# Antibody Fv variants modelled against ketohydroxyglutarate aldolase

Target, ketohydroxyglutarate aldolase: MKTKWLISVKDDAMDLVVKALKEIGVKDVEALDAIGVVVIVPGNHKIADIKKIDGVLSVEEERDISI

Starting Fv (heavy chain H: and light chain L:, each numbered sequentially): VH: QVQLVQSGAEVKKPGSSVKVSCKASGGSGTIVLYSWVRQAPGQGLEYLGYILLILDETRYNQKFKGRVTITADKSTSTAYMELSSLRSEDTAVYYCARAEKGKDDGKDEAYWGQGTMVTVSS VL: DVVMTQSPLSLPVTLGQPASISCRSSQSLLRSNGNTALYWFQQRPGQSPRRLIYKASNRSSGVPDRFSGSGSGTDFTLKISRVEAEDVGVYYCMQAFETPHTFGQGTKLEIK

This is the structural model for those sequences.
Amino acid sequence: MKTKWLISVKDDAMDLVVKALKEIGVKDVEALDAIGVVVIVPGNHKIADIKKIDGVLSVEEERDISI
Amino acid sequence: QVQLVQSGAEVKKPGSSVKVSCKASGGSGTIVLYSWVRQAPGQGLEYLGYILLILDETRYNQKFKGRVTITADKSTSTAYMELSSLRSEDTAVYYCARAEKGKDDGKDEAYWGQGTMVTVSS
Amino acid sequence: DVVMTQSPLSLPVTLGQPASISCRSSQSLLRSNGNTALYWFQQRPGQSPRRLIYKASNRSSGVPDRFSGSGSGTDFTLKISRVEAEDVGVYYCMQAFETPHTFGQGTKLEIK
Repeated sequence: MKTKWLISVKDDAMDLVVKALKEIGVKDVEALDAIGVVVIVPGNHKIADIKKIDGVLSVEEERDISI
Repeated sequence: QVQLVQSGAEVKKPGSSVKVSCKASGGSGTIVLYSWVRQAPGQGLEYLGYILLILDETRYNQKFKGRVTITADKSTSTAYMELSSLRSEDTAVYYCARAEKGKDDGKDEAYWGQGTMVTVSS
Repeated sequence: DVVMTQSPLSLPVTLGQPASISCRSSQSLLRSNGNTALYWFQQRPGQSPRRLIYKASNRSSGVPDRFSGSGSGTDFTLKISRVEAEDVGVYYCMQAFETPHTFGQGTKLEIK
């Protein structure tokens, strides 16, 4: 899997979101606390599964970021 | 409202290098990408490459094969593009463009600099 | 590289009338996640480009609702429902499906 996903997180929801990601089996989770973003390599997960998590503002695939 | 202000026009000789700056003011986005695009006189747009700040990731148009280097300085909100081994066909207006996601609303925003004319003449 | 082909390349339009610009890609721009990596830009005379549409159909902030984007796969259309004098310029499509991102040749819109 080549693409990373960028998850924007609501204020004060970082710990909750990181915990939820690990519980559903996401292995590569990097929390960037200072800017409220979690970086993951999704494996077999779908964007909809991540968007359901309480505290998730948005999910963007790295490859979809453009001008 | 984000403004991108680029460095001034340059006149260069073949074989030299140019480095164009692009300073952003007013930006508050968390996911930021800078792209560089050029336009030769009377011609269309040509993509040079990008830097995605959050991942410190760069991608380049292979046409330029290591002649292009894109960097950014987060502390000054400034992106740079350096083009080496200049040729007459590199004469163009060079644009920076910035895409960002708004921190509070997640809006996809895109902004363009005013352009920098680079003239390469022998 | 993905080739982007625009038509027409020159588009004279009567003020107040609709305009339509076609863009075709040499391969599908539809990702498995449902997003389509197709963008539209406007460049007014003497100005920098400005994004109009992102991901095929989403209007950028500050872009009038007379502009709309549609299409999927390899065929895309930018429509202006009622052309105004300020719409004069060159319109470009761009794919962001793969590196390098590539632009169409441009469509020059003029008031006749």

All structures and binding outcomes described here were computed, and none was measured.

Variant 1. H:E57H, in CDR-H2, left predicted affinity about the same. The glutamate had lain close to the like-charged target E62, whereas histidine formed a hydrogen bond with it. H:L52 also reached E62, and L:R51 gained a hydrogen bond to the backbone of target I67. These apparently helpful changes brought no clear benefit, and the starting Fv remained the parent.

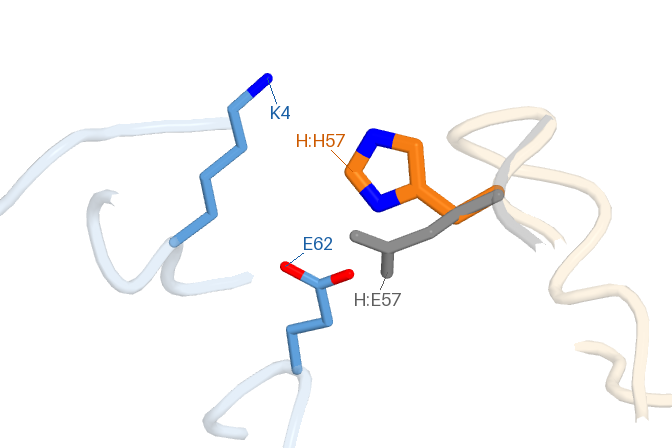
H:E57H beside target K4 and E62, with the old side chain in gray, the new one in orange and target residues in blue. These views use one predicted model apiece and draw its polar contacts as dashes; the text goes by what most predictions agree on, which may be fewer bonds.

Variant 2. H:K101D, in CDR-H3, was predicted to bind worse than the parent. Lysine had rested against E60, on a target strand, and formed a salt bridge with it. The shorter, negative aspartate only grazed target S8, and L:N33 no longer lay against target E61. Losing a positive partner for this acidic stretch was the likely cost.

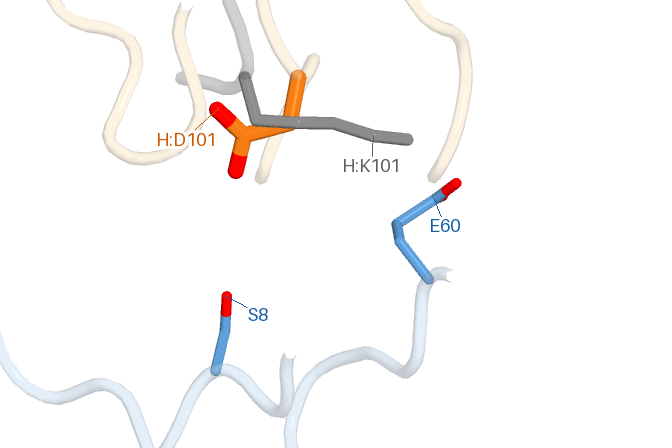
H:K101D with target S8 and E60.

Variant 3. L:R31E, in CDR-L1, was neither favored nor disfavored by the calculation, and the parent was kept. Arginine had formed a salt bridge with target D64 and, despite their shared charge, lain along target R63 and hydrogen-bonded to its backbone. Glutamate still contacted R63 but sat near the acidic E61 and D64. New contacts elsewhere, from H:A99 to target S66 and from H:K103 to target V9 and G36, may have offset the lost bonds.

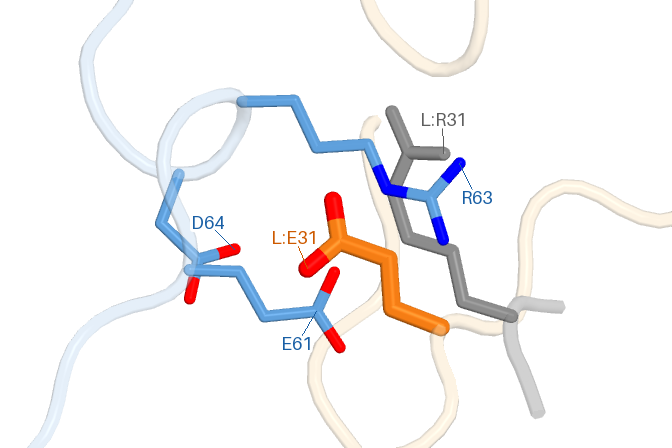
L:R31E with target E61, R63 and D64.

Variant 4. With H:I31F, in CDR-H1, the modelled interaction became weaker. Isoleucine had made hydrophobic contact with target L6 and I65. Phenylalanine kept both and extended to I7, S8, V37 and E60, while H:L55 lost target V39 and H:D108 came near the like-charged E60. The wider footprint did not help, possibly because accommodating the ring disturbed the neighboring loops.

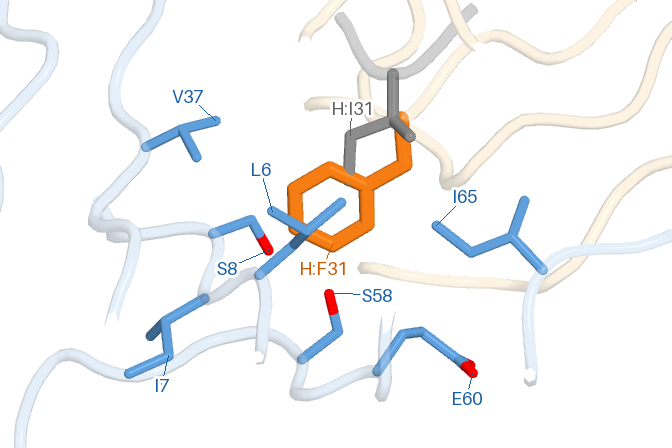
H:I31F among target L6, I7, S8, V37, E60 and I65.

Variant 5. L:A96G, in CDR-L3, was predicted to bind about as well as the parent and was not adopted. Alanine had only brushed target R63 and S66, and glycine retained a marginal contact with R63. L:Y39 lost contact with target I67, while L:R51 gained a hydrogen bond to that residue's backbone. The alanine methyl group appeared to contribute little.

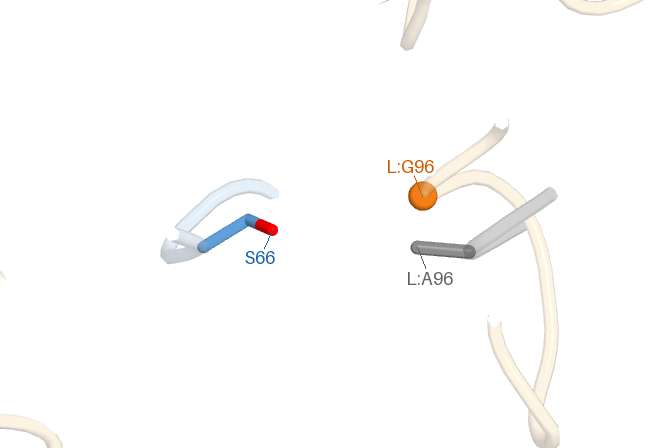
L:A96G near target S66.

Variant 6. The calculation disfavored H:L33W, in CDR-H1. Like leucine, tryptophan lay against target I65, and it added a hydrogen bond to the backbone of target E62. However, H:L52 exchanged I65 for target L6, and H:L55 lost target V39 and E62. The bulky indole probably cost more in CDR-H2 packing than its hydrogen bond returned.

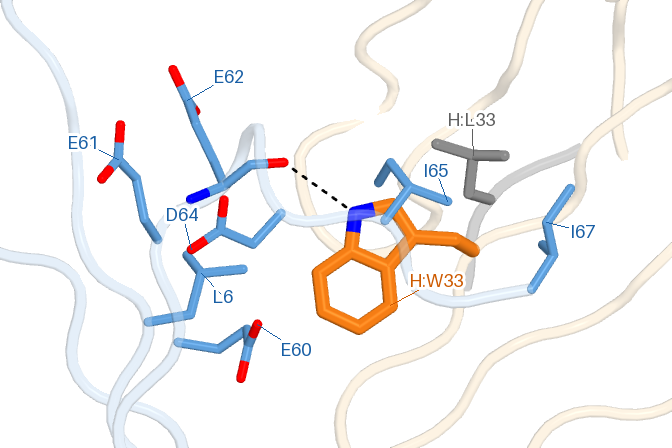
H:L33W with target residues including L6, E62 and I65.

Variant 7. L:K55N, in CDR-L2, was expected to reduce affinity. Lysine had formed a salt bridge with target E60 and leaned on target D64, whereas the shorter, neutral asparagine made no persistent contact. New CDR-H3 contacts with target S8, S66 and I67 did not compensate. Together with variant 2, this suggested that E60 was best served by a lysine from each chain.

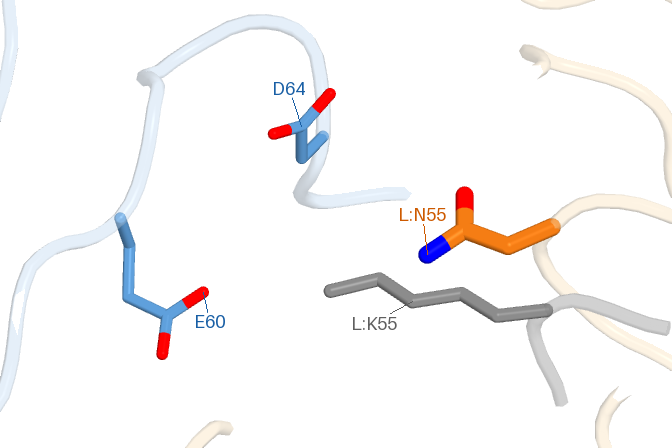
L:K55N with target E60 and D64.

Variant 8. Predicted affinity was far lower for H:R98M, at the base of CDR-H3. Both arginine and methionine made only glancing contact with target I67, so direct contacts did not explain the drop. Elsewhere, H:I31 lost target L6 and I65, and H:A99 lost I67, although H:A110 gained it. The arginine may have held the heavy-chain loops in position over these hydrophobic residues.

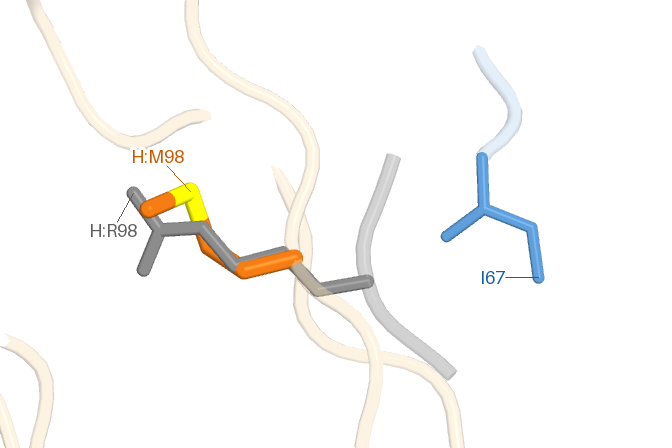
H:R98M near target I67.

Variant 9. L:M94I, in CDR-L3, weakened the modelled interaction. Methionine had lightly touched target S66 and I67, while isoleucine had no lasting contact with the target. L:Y39 also lost I67, but the same loss had been tolerated in variant 5. The contacts therefore gave no clear explanation, though a β-branched side chain may have fitted this site less well than flexible methionine.

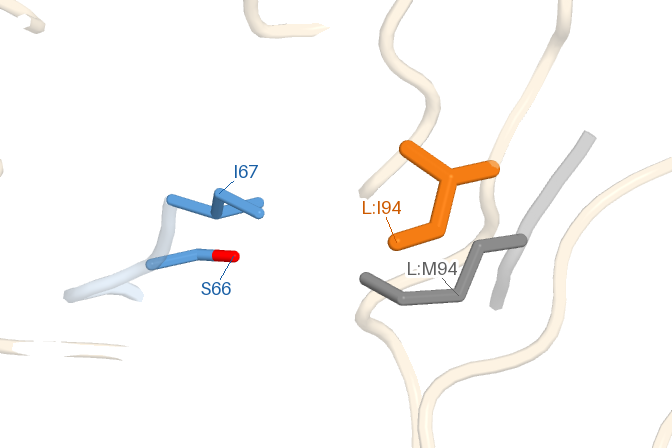
L:M94I near target S66 and I67.

Variant 10. L:R31Q, in CDR-L1, was predicted to bind worse. Glutamine touched target D64 but lacked arginine's salt bridge to it and its contacts with target R63, and L:N33 lost its packing against target E61. Because glutamate had been tolerated here, loss of positive charge was an insufficient explanation. Contact with R63, which arginine and glutamate shared, may have mattered more.

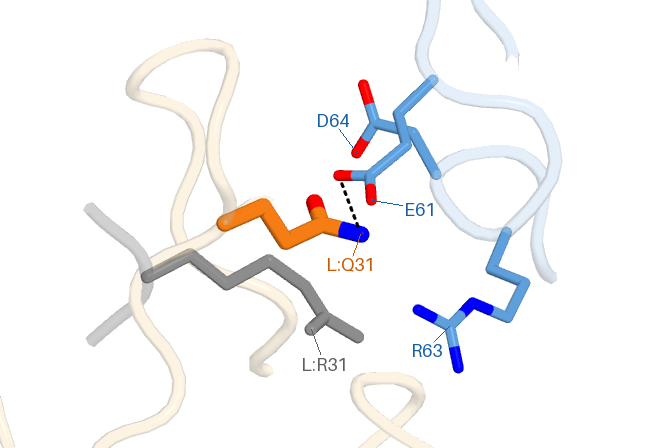
L:R31Q with target E61, R63 and D64.

Variant 11. L:A96S, in CDR-L3, was predicted to bind better, and this variant became the parent. Serine, like alanine, made only marginal contact with target R63 and S66. The gains lay elsewhere, with H:L52 reaching target E62 and H:K103 reaching target L57. Since glycine had made no difference, the hydroxyl may have subtly adjusted the surrounding loops, but the local contacts did not establish a cause.

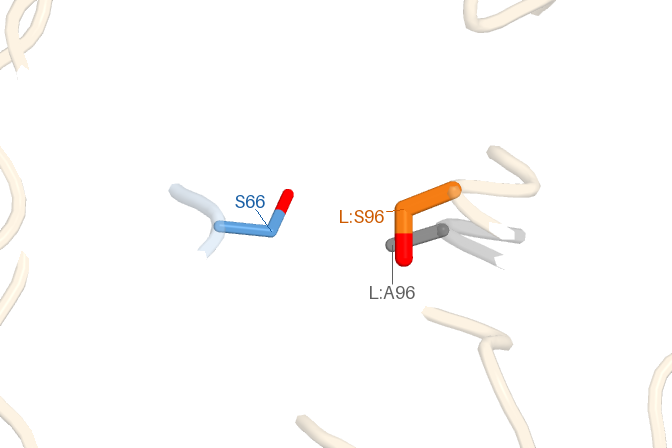
L:A96S near target S66.

Variant 12. H:L33Q, in CDR-H1, left the modelled interaction about as strong as in the new parent and was not carried forward. Glutamine preserved leucine's contact with target I65 and added a hydrogen bond to its backbone, while L:S32 lost a hydrogen bond to target R63. Set beside the tryptophan variant, this suggested that the position tolerated polarity more readily than bulk.

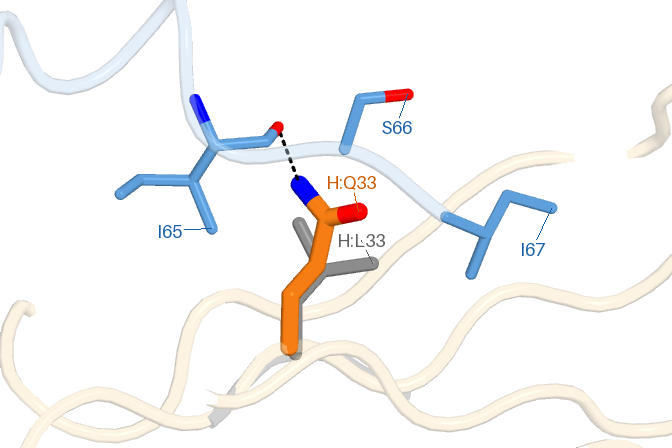
H:L33Q with target I65, S66 and I67.

Variant 13. H:K103W, in CDR-H3, lowered predicted affinity. In the parent, lysine formed a salt bridge with target D11, hydrogen-bonded to the backbone of target V9 and lay against target L57, while its own backbone bonded to target S58. Tryptophan replaced all of these with packing against target S8 and V37. The aromatic surface seemed a poor substitute for that polar network.

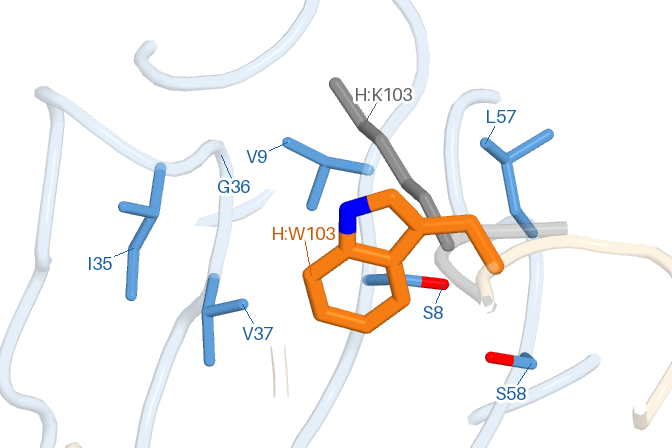
H:K103W among target S8, V9, V37, L57 and S58.

Variant 14. The calculation favored L:A37L, in CDR-L1, which joined L:A96S in the parent. Alanine had made no stable contact, whereas the longer leucine reached target D64, plausibly filling a gap beside this helical residue. H:L33 gained target S66 and H:K101 gained target S58. The predicted gain came despite the loss of heavy-chain contacts with target V39, L57 and E62.

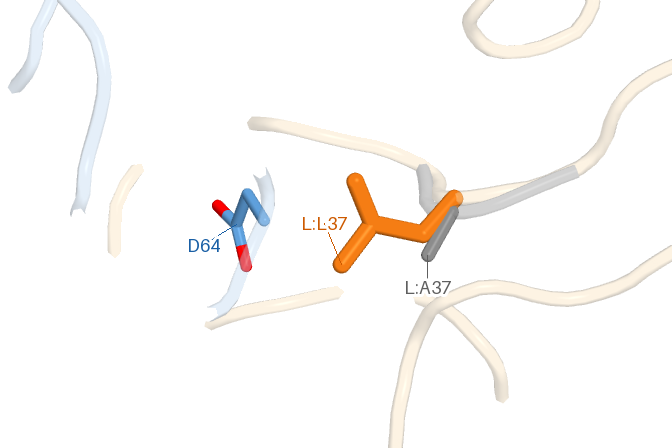
L:A37L beside target D64, with the previous binder superimposed on the new pose.

Variant 15. H:L55I, in CDR-H2, was expected to reduce affinity relative to the updated parent. Leucine had spanned target L6 and E62, but isoleucine retained only E62. The two side chains are alike in size and hydrophobicity, so shape was the probable cause, with branching nearer the backbone leaving L6 out of reach.

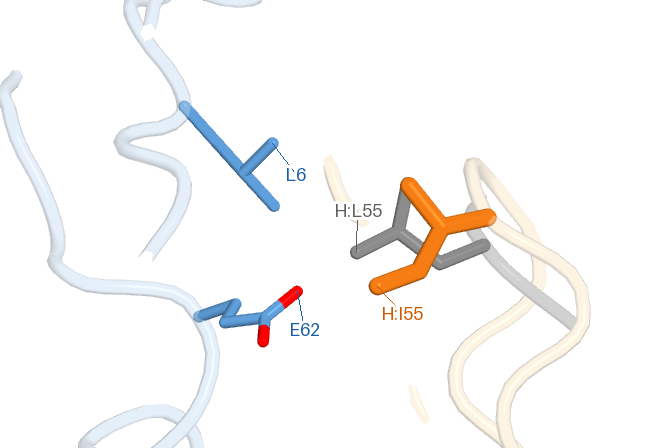
H:L55I with target L6 and E62.

Variant 16. The modelled interaction grew weaker with H:L52R, in CDR-H2. Arginine maintained leucine's contact with target I65 and also lay along target E62, hydrogen-bonding to its backbone. The added contacts did not account for the result. One possibility was the cost of stripping water from a charged group beside hydrophobic I65 without forming a salt bridge in return.

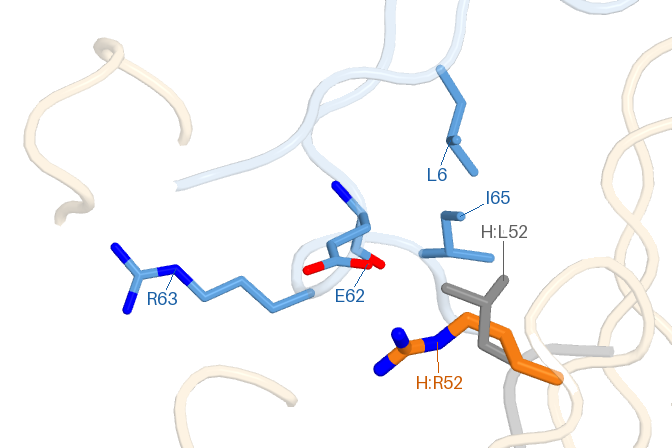
H:L52R with target L6, E62, R63 and I65.

Variant 17. H:I54V, in CDR-H2, was expected to enhance affinity and was added to the parent. Isoleucine had contacted target L32, I35 and V37. The smaller valine sat against target L6 instead, and neighboring H:L55 gained target K4. Trimming the side chain may have let the loop settle closer to L6, a placement that apparently outweighed the contacts given up.

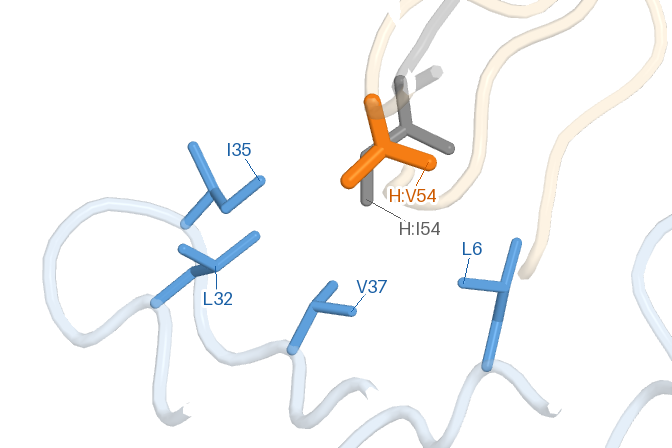
H:I54V with target L6, L32, I35 and V37.

Variant 18. H:S35R, in CDR-H1, was predicted to bind far worse. Serine had lined the pocket around I67, the target's last residue. Arginine hydrogen-bonded to target S66 instead, and the pose shifted, separating H:I31 from target V37, H:L33 from S66 and H:L55 from target K4. The pocket probably had no room for a long, charged side chain.

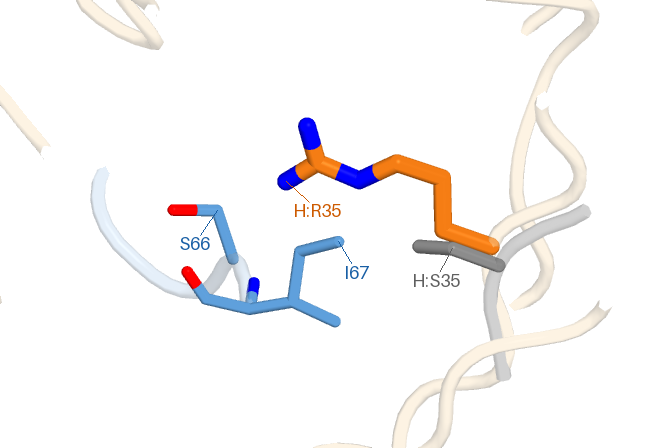
H:S35R with target S66 and I67.

The best design overall carried H:I54V + L:A37L + L:A96S. It was predicted to bind far better than the starting Fv, and its interface was modelled with confidence.

Final Fv: VH: QVQLVQSGAEVKKPGSSVKVSCKASGGSGTIVLYSWVRQAPGQGLEYLGYILLVLDETRYNQKFKGRVTITADKSTSTAYMELSSLRSEDTAVYYCARAEKGKDDGKDEAYWGQGTMVTVSS VL: DVVMTQSPLSLPVTLGQPASISCRSSQSLLRSNGNTLLYWFQQRPGQSPRRLIYKASNRSSGVPDRFSGSGSGTDFTLKISRVEAEDVGVYYCMQSFETPHTFGQGTKLEIK

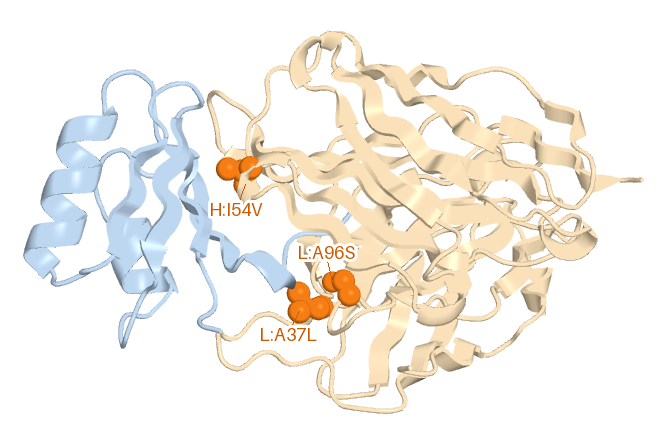
The final complex, with the target in pale blue, the binder in pale orange and side chains that differ from the start as orange spheres.

The predictions favored a binder that enclosed the target's hydrophobic tail and covered the adjacent strand surface. Target I67 sat among H:S35, H:A97, H:A99, H:W112, L:Y39, L:F41 and L:R51, a pocket built mainly from small and aromatic side chains. Target L6, V37 and I65 were best covered by moderately sized aliphatic residues: H:I31, H:L33, H:L52, H:V54 and H:L55. Glutamine was an acceptable replacement for H:L33.

On the acidic surface, the predictions favored H:K101 and L:K55 opposite target E60, and H:K103 opposite target D11. Target D64 was met by hydrogen bonds from L:N33 and L:N35, packing from L:L37 and a salt bridge from L:R31, although the charge of that arginine was dispensable. H:R98, L:M94 and L:S96 were preferred despite having little direct contact.

The changes to avoid, according to the calculations, were large aromatics at H:31, H:33 or H:103, arginine at H:35 or H:52, isoleucine at H:55 or L:94, glutamine at L:31, and loss of the salt-bridging lysines or of H:R98. An added hydrogen bond or a wider footprint was not in itself enough to raise predicted affinity.